# A nanobody against a Kaistia phage tail assembly chaperone

The surface covered by this nanobody was a largely helical face of a phage tail assembly chaperone from Kaistia. It offered an exposed tryptophan, aliphatic side chains and a neighbouring loop, bordered by charged residues.

Target sequence: MKLANLKIDSARLEHGDWVGDIPGLGDIRLRVRGLGNDDYRRRQSELSAALPRHLRKEPAEQDKILNTLIVETLLEGWEKVEADDGKPLAFTRENVLAILSDPDMRAFSDGVIWAAGAVSERRKSDLDDDAGN

Starting nanobody: QVQLQESGGGLVQAGGSLRLSCAASAADITFFAMGWYRQAPGKERAAAAAAFSSGILAAADSVKGRFTISRDNAKNTVYLQMNSLKPEDTAVYYCAALDILTSPRFYWGQGTQVTVSS

Computed backbone of the complex, before any changes:
Amino acid sequence: MKLANLKIDSARLEHGDWVGDIPGLGDIRLRVRGLGNDDYRRRQSELSAALPRHLRKEPAEQDKILNTLIVETLLEGWEKVEADDGKPLAFTRENVLAILSDPDMRAFSDGVIWAAGAVSERRKSDLDDDAGN
Amino acid sequence: QVQLQESGGGLVQAGGSLRLSCAASAADITFFAMGWYRQAPGKERAAAAAAFSSGILAAADSVKGRFTISRDNAKNTVYLQMNSLKPEDTAVYYCAALDILTSPRFYWGQGTQVTVSS
């Protein structure tokens, strides 16, 4: 294996990249930062430390931490997200929070995390899904 | 921590089927998001299907209707049933595990080659 093939793309990890074909999200495209970016690592540690130890493995508390991490450290934009009337839904903090607060929208948060994982594994030599090549 | 071992890959004619297995050890997968990624030559590793700890099972749109993921937590194993295979499905298929409580990254198997001849 060439040493250069081990290099990750830190710029995409820290500043985001576009991902499509996300399981559960149909034709939606998301701009996401990679899992383990500097903000993600810091905030995950802070949020976990703020929980009493007996709650740290509780699914509801994990979901709250995850949603906070999505908003603050992962999700940067979207395309092809539509309101119920078929019109494009603008990417805003208010709209993101409305989706994340809905317990029936678990597919969205699951999809964001899965997409962020894909970004974190990208190499500088890999093709990506943005226009920049 | 979690260790993943894929099996079931191979050479198959277009239109054929394969079933991939991913046996996990050193951790209980019940609380992991599990899934399959694939990487074709010269391409980025891309999600194919996911079995989330929430119970949601989903496939990427590119393989929807053809690939079905399942998990058997009692056997600590995840499966990918691949039907109606096409030459563009040729790739190394990786089992993946994510435990959002412990690591900001995926744990990966070594991969299994799937080759679909036309």

Structures and binding changes were all computed, and none was measured in the laboratory. Residues are numbered sequentially along each chain, not by an antibody scheme. Each mutant was made from, and compared with, the best design so far, called the baseline.

## 1. p.Gly35Ala

The first mutation modelled was p.Gly35Ala, and it appeared to impair binding. Gly35, in the binder's CDR1, had grazed target Trp114, whereas alanine made no steady contact. The pose shifted, and binder Tyr37 lost its hydrogen bond to the target Trp114 backbone. Even a methyl group may have been too much here. The baseline stayed unchanged.

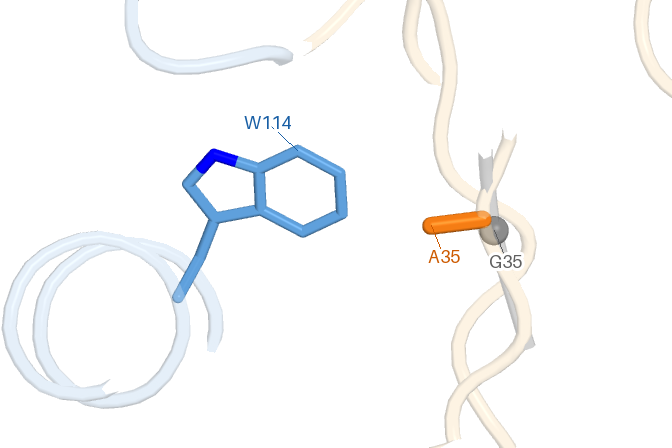
The p.Gly35Ala site beside target Trp114, with the old side chain gray, the new one orange and target residues blue. Here and below, any dashes link polar atoms that lie close in one sampled model; only those that persist from model to model count as bonds in the text.

## 2. p.Ser54Asn

Where p.Ser54Asn was made, predicted affinity was about the same. In CDR2, serine had packed against target Arg106 and hydrogen-bonded to target Asp110, while asparagine only brushed the arginine. The serine's bond therefore seemed dispensable. The mutation was not kept.

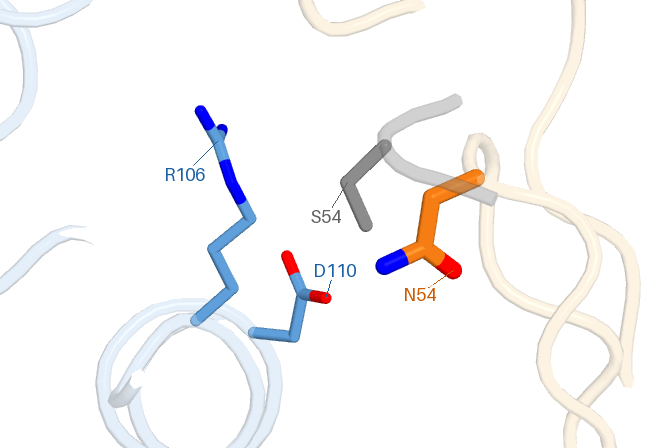
The p.Ser54Asn site with target Arg106 and Asp110.

## 3. p.Ile100Tyr

Under p.Ile100Tyr, interaction with the target was predicted to be favoured. Isoleucine in CDR3 had packed against target Leu66. Tyrosine kept that contact and reached target Ile113, while its backbone hydrogen-bonded to target Tyr40 and Gln44. Binder Ala33 also settled against target Trp114, although binder Tyr37 lost its backbone bond to that residue. The ring may have suited the aliphatic patch and helped seat the loop. This mutant became the baseline.

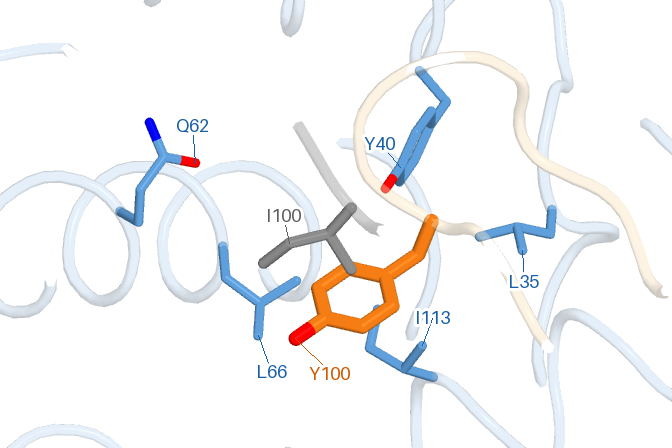
The p.Ile100Tyr site with target Tyr40, Leu66 and Ile113.

## 4. p.Ala58Leu

In the p.Ala58Leu mutant, the binder's modelled hold was far weaker. Both side chains at this CDR2 position packed against target Pro23, but with leucine, binder Asp61 lost its backbone hydrogen bond to target Asp21 and its contact with Gly26 of the same loop. The extra bulk probably pushed this stretch of the binder away. Alanine was retained.

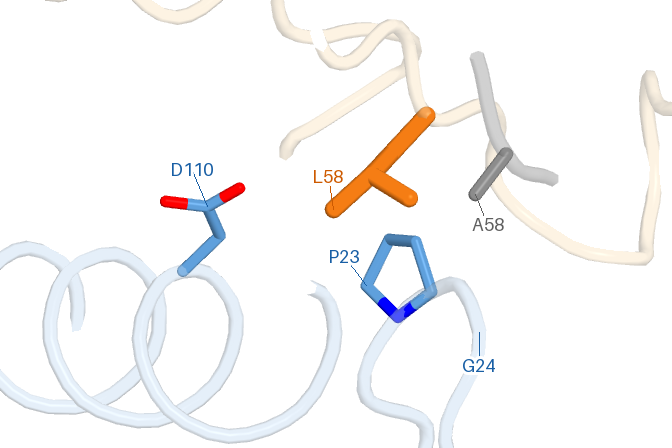
The p.Ala58Leu site with target Pro23, Gly24 and Asp110.

## 5. p.Gly35Glu

Modelling p.Gly35Glu suggested a large loss of binding. No reliable pose emerged, so there were no new contacts to compare with glycine's light touch on target Trp114. Together with the alanine result, this implied little room at the position, and burying a carboxylate would have added a desolvation cost. Glycine was retained.

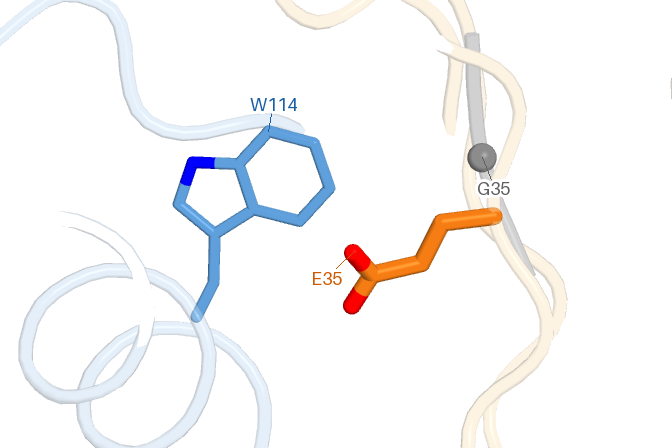
The p.Gly35Glu site with target Trp114.

## 6. p.Pro104Val + p.Phe106Tyr

With p.Pro104Val + p.Phe106Tyr, predicted affinity slipped. Proline in CDR3 had packed against target Leu35, Gly36 and Tyr40; valine kept only Gly36 and added Arg41. Binder Tyr106 exchanged phenylalanine's packing on target Trp114 for a hydrogen bond to its backbone, and binder Ala33 also lost touch with the tryptophan. Reduced nonpolar packing or a looser loop could have been responsible, but the mutations were not separated. Neither was kept.

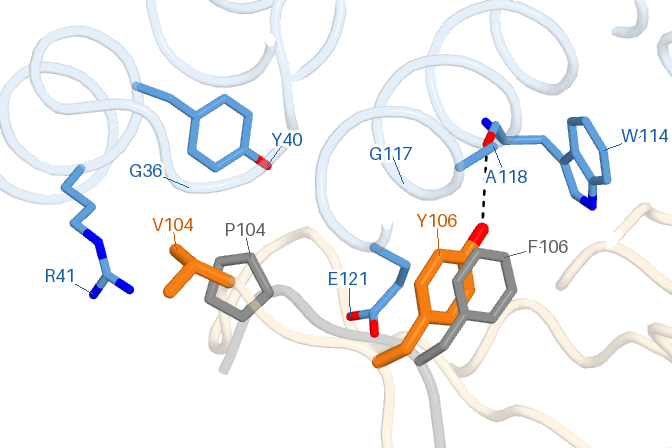
The p.Pro104Val + p.Phe106Tyr sites with target Gly36, Tyr40, Arg41 and Trp114.

## 7. p.Asp99Arg + p.Arg105Phe

Under p.Asp99Arg + p.Arg105Phe, the computed interaction was favoured. In CDR3, Asp99 had grazed target Leu35, and its arginine replacement had no steady partner. Binder Arg105 had lain near the like-charged target Lys124, whereas phenylalanine lightly touched target Leu35. In the framework, Tyr37 regained its bond to the target Trp114 backbone, and Gln39 bonded to target Asp126. Relief of repulsion was a plausible cause, though neither mutation could be credited alone. Both entered the baseline.

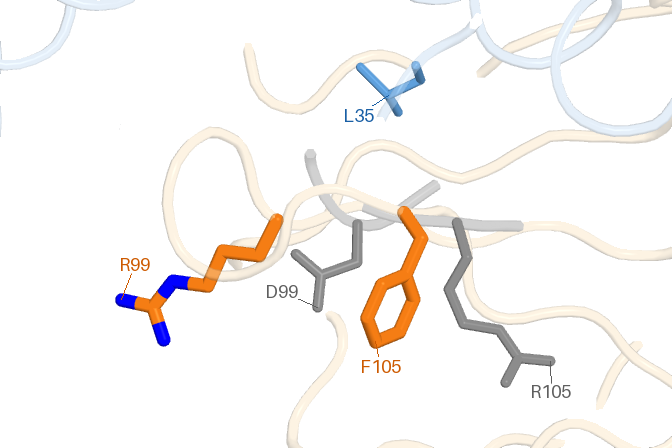
The p.Asp99Arg + p.Arg105Phe sites with target Leu35.

## 8. p.Ile56Trp + p.Tyr100Ala

In the p.Ile56Trp + p.Tyr100Ala mutant, the predicted hold was weaker. Tryptophan in CDR2 packed against target Gly24, Ala107 and Asp110, the last two of which isoleucine had only skimmed. Binder Ala100 made a backbone bond to target Tyr40 but gave up tyrosine's packing on target Leu66 and Ile113 and its hydrogen bond, in this baseline, to target Asp110. Uncovering the aliphatic patch may have outweighed the new contacts, although the tryptophan could also have been at fault. The pair was discarded.

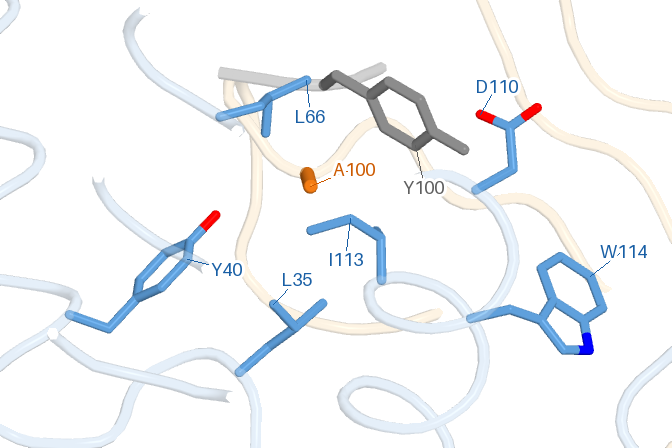
The p.Tyr100Ala site with target Tyr40, Leu66, Asp110 and Ile113.

## 9. p.Ser54Thr + p.Tyr100Trp

The pair modelled next, p.Ser54Thr + p.Tyr100Trp, appeared to impair binding. Binder Thr54 hydrogen-bonded to target Asp110, which serine now barely reached. Binder Trp100 lost tyrosine's bond to that aspartate but spread across target Gln62, Ile65, Leu66, Leu69 and Ile113, with backbone bonds to target Tyr40 and Gln44. Binder Leu101 lost contact with target Leu66. The richer contacts overall did not explain the decline, and the baseline stood.

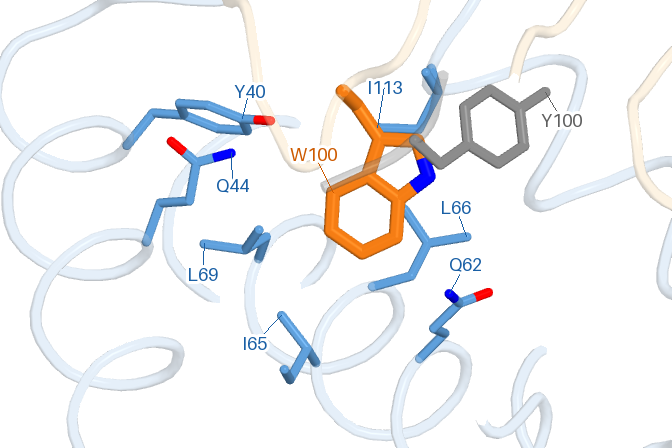
The p.Tyr100Trp site with target Gln62, Ile65, Leu66, Leu69 and Ile113.

## 10. p.Phe52Asn

Where p.Phe52Asn was made, predicted affinity climbed. Asparagine in CDR2 preserved phenylalanine's packing on target Asp110 and Trp114 and added a hydrogen bond to the aspartate, while binder Tyr100 lost its own. Binder Ala59 gained a backbone-to-backbone bond with target Gly24. A small amide probably suited the neighbouring carboxylate better than a phenyl ring, and may have let CDR2 approach the target loop. This mutant became the baseline.

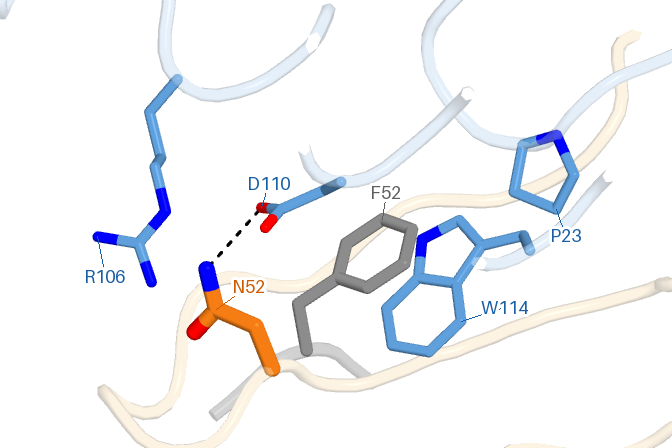
The p.Phe52Asn site with target Pro23, Asp110 and Trp114.

## 11. p.Ile56Tyr

Under p.Ile56Tyr, the modelled interaction was essentially unaffected. Isoleucine had brushed target Arg106, and tyrosine packed against target Ala107 instead. This CDR2 position seemed peripheral enough to accept a ring without profiting from it. Isoleucine was retained.

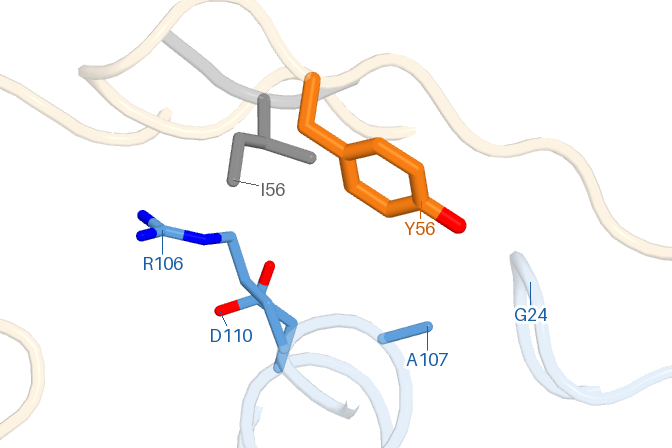
The p.Ile56Tyr site with target Arg106 and Ala107.

## 12. p.Leu57Asn

In the p.Leu57Asn mutant, the computed hold was about unchanged. Neither side chain at this CDR2 position made steady contact with the target, which probably explained why polarity mattered so little. The baseline stood.

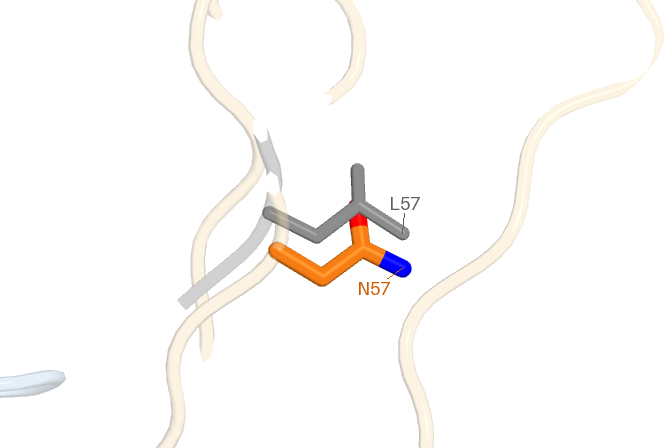
The p.Leu57Asn site, with no target residue near enough to be drawn.

## 13. p.Phe105Gly

When p.Phe105Gly was modelled, binding appeared severely impaired. Phenylalanine had only grazed target Leu35 and Arg41, and glycine made no steady contact, too small a difference to explain the result. However, binder Pro104 lost its backbone bond to target Gly36, and contacts around target Trp114 were rearranged. Glycine may have left CDR3 too flexible to hold its shape. Phenylalanine was retained.

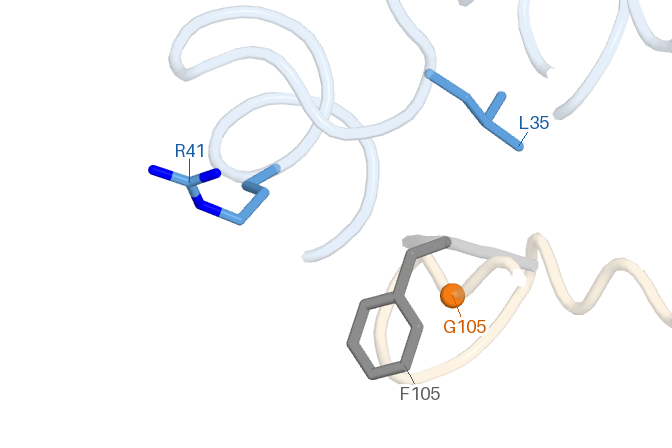
The p.Phe105Gly site with target Leu35 and Arg41.

## 14. p.Leu57Asn + p.Tyr100Ile

With p.Leu57Asn + p.Tyr100Ile, predicted affinity was roughly preserved. Binder position 57 again made no steady contact, and binder Ile100 packed against target Leu66, as tyrosine did in this baseline. Since p.Leu57Asn alone had been neutral, tyrosine's earlier advantage apparently depended on the surrounding sequence. Neither mutation was kept.

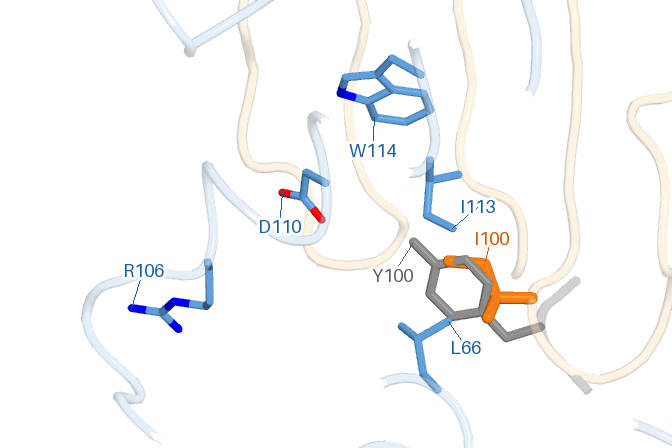
The p.Tyr100Ile site with target Leu66, Asp110 and Ile113.

## 15. p.Thr102Ser + p.Phe106Asn

Under p.Thr102Ser + p.Phe106Asn, the predicted interaction changed little. Threonine and serine in CDR3 both skimmed target Gln44. Binder Phe106 had packed against target Leu35, Ile113, Trp114 and Gly117, whereas asparagine only brushed target Leu35, Ser120 and Glu121. New backbone bonds from binder Tyr100 and Leu101 to target Tyr40 and Gln44, respectively, may have compensated. The baseline stood.

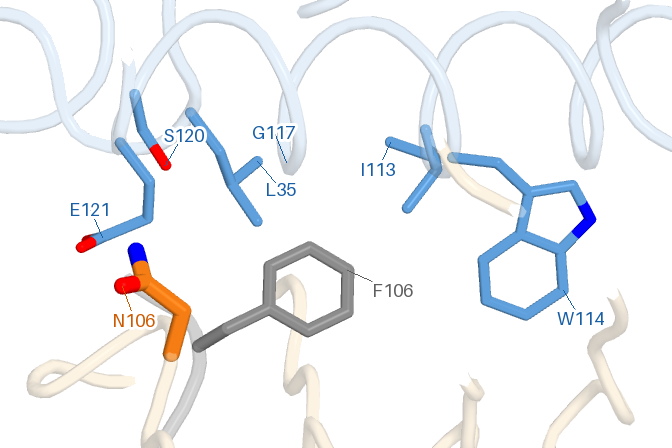
The p.Phe106Asn site with target Leu35, Ile113, Trp114 and Gly117.

## What the predictions favoured

The best design carried p.Phe52Asn + p.Asp99Arg + p.Ile100Tyr + p.Arg105Phe. Its predicted binding was far better than that of the starting nanobody, and its interface was modelled with confidence.

Final nanobody: QVQLQESGGGLVQAGGSLRLSCAASAADITFFAMGWYRQAPGKERAAAAAANSSGILAAADSVKGRFTISRDNAKNTVYLQMNSLKPEDTAVYYCAALRYLTSPFFYWGQGTQVTVSS

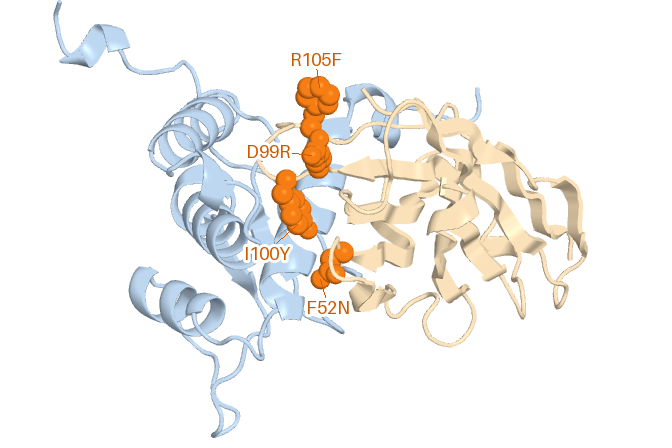
The final complex, with the target pale blue, the binder pale orange and side chains differing from the start shown as orange spheres.

Target Trp114 was the centre of the interface, surrounded by binder Ala33, Tyr37, Ala50, Asn52 and Phe106. The predictions favoured leaving room there with glycine at binder position 35, and offering target Asp110 a compact hydrogen-bonding side chain at position 52. The target loop from Asp21 to Gly26 was best served by a small alanine at binder position 58, with hydrogen bonds from binder Ala59, Asp61 and Ser62. At the charged rim, framework Glu44 and Arg45 formed salt bridges with target Arg122 and Glu121, respectively, although these positions were never varied.

In CDR3, the predictions favoured tyrosine or isoleucine at position 100 to cover target Leu66, and phenylalanine at 105, introduced alongside Arg99. Binder Pro104 lay against target Gly36 and Tyr40, while Phe106 packed broadly but seemed replaceable in at least one setting.

The clearest changes to avoid were a side chain at binder position 35, added bulk at 58 and glycine at 105. Alanine or tryptophan at 100, and valine at 104 with tyrosine at 106, were also disfavoured, though only as parts of double mutants. Binder positions 54, 56 and 57 tolerated the single substitutions tried, with no predicted gain.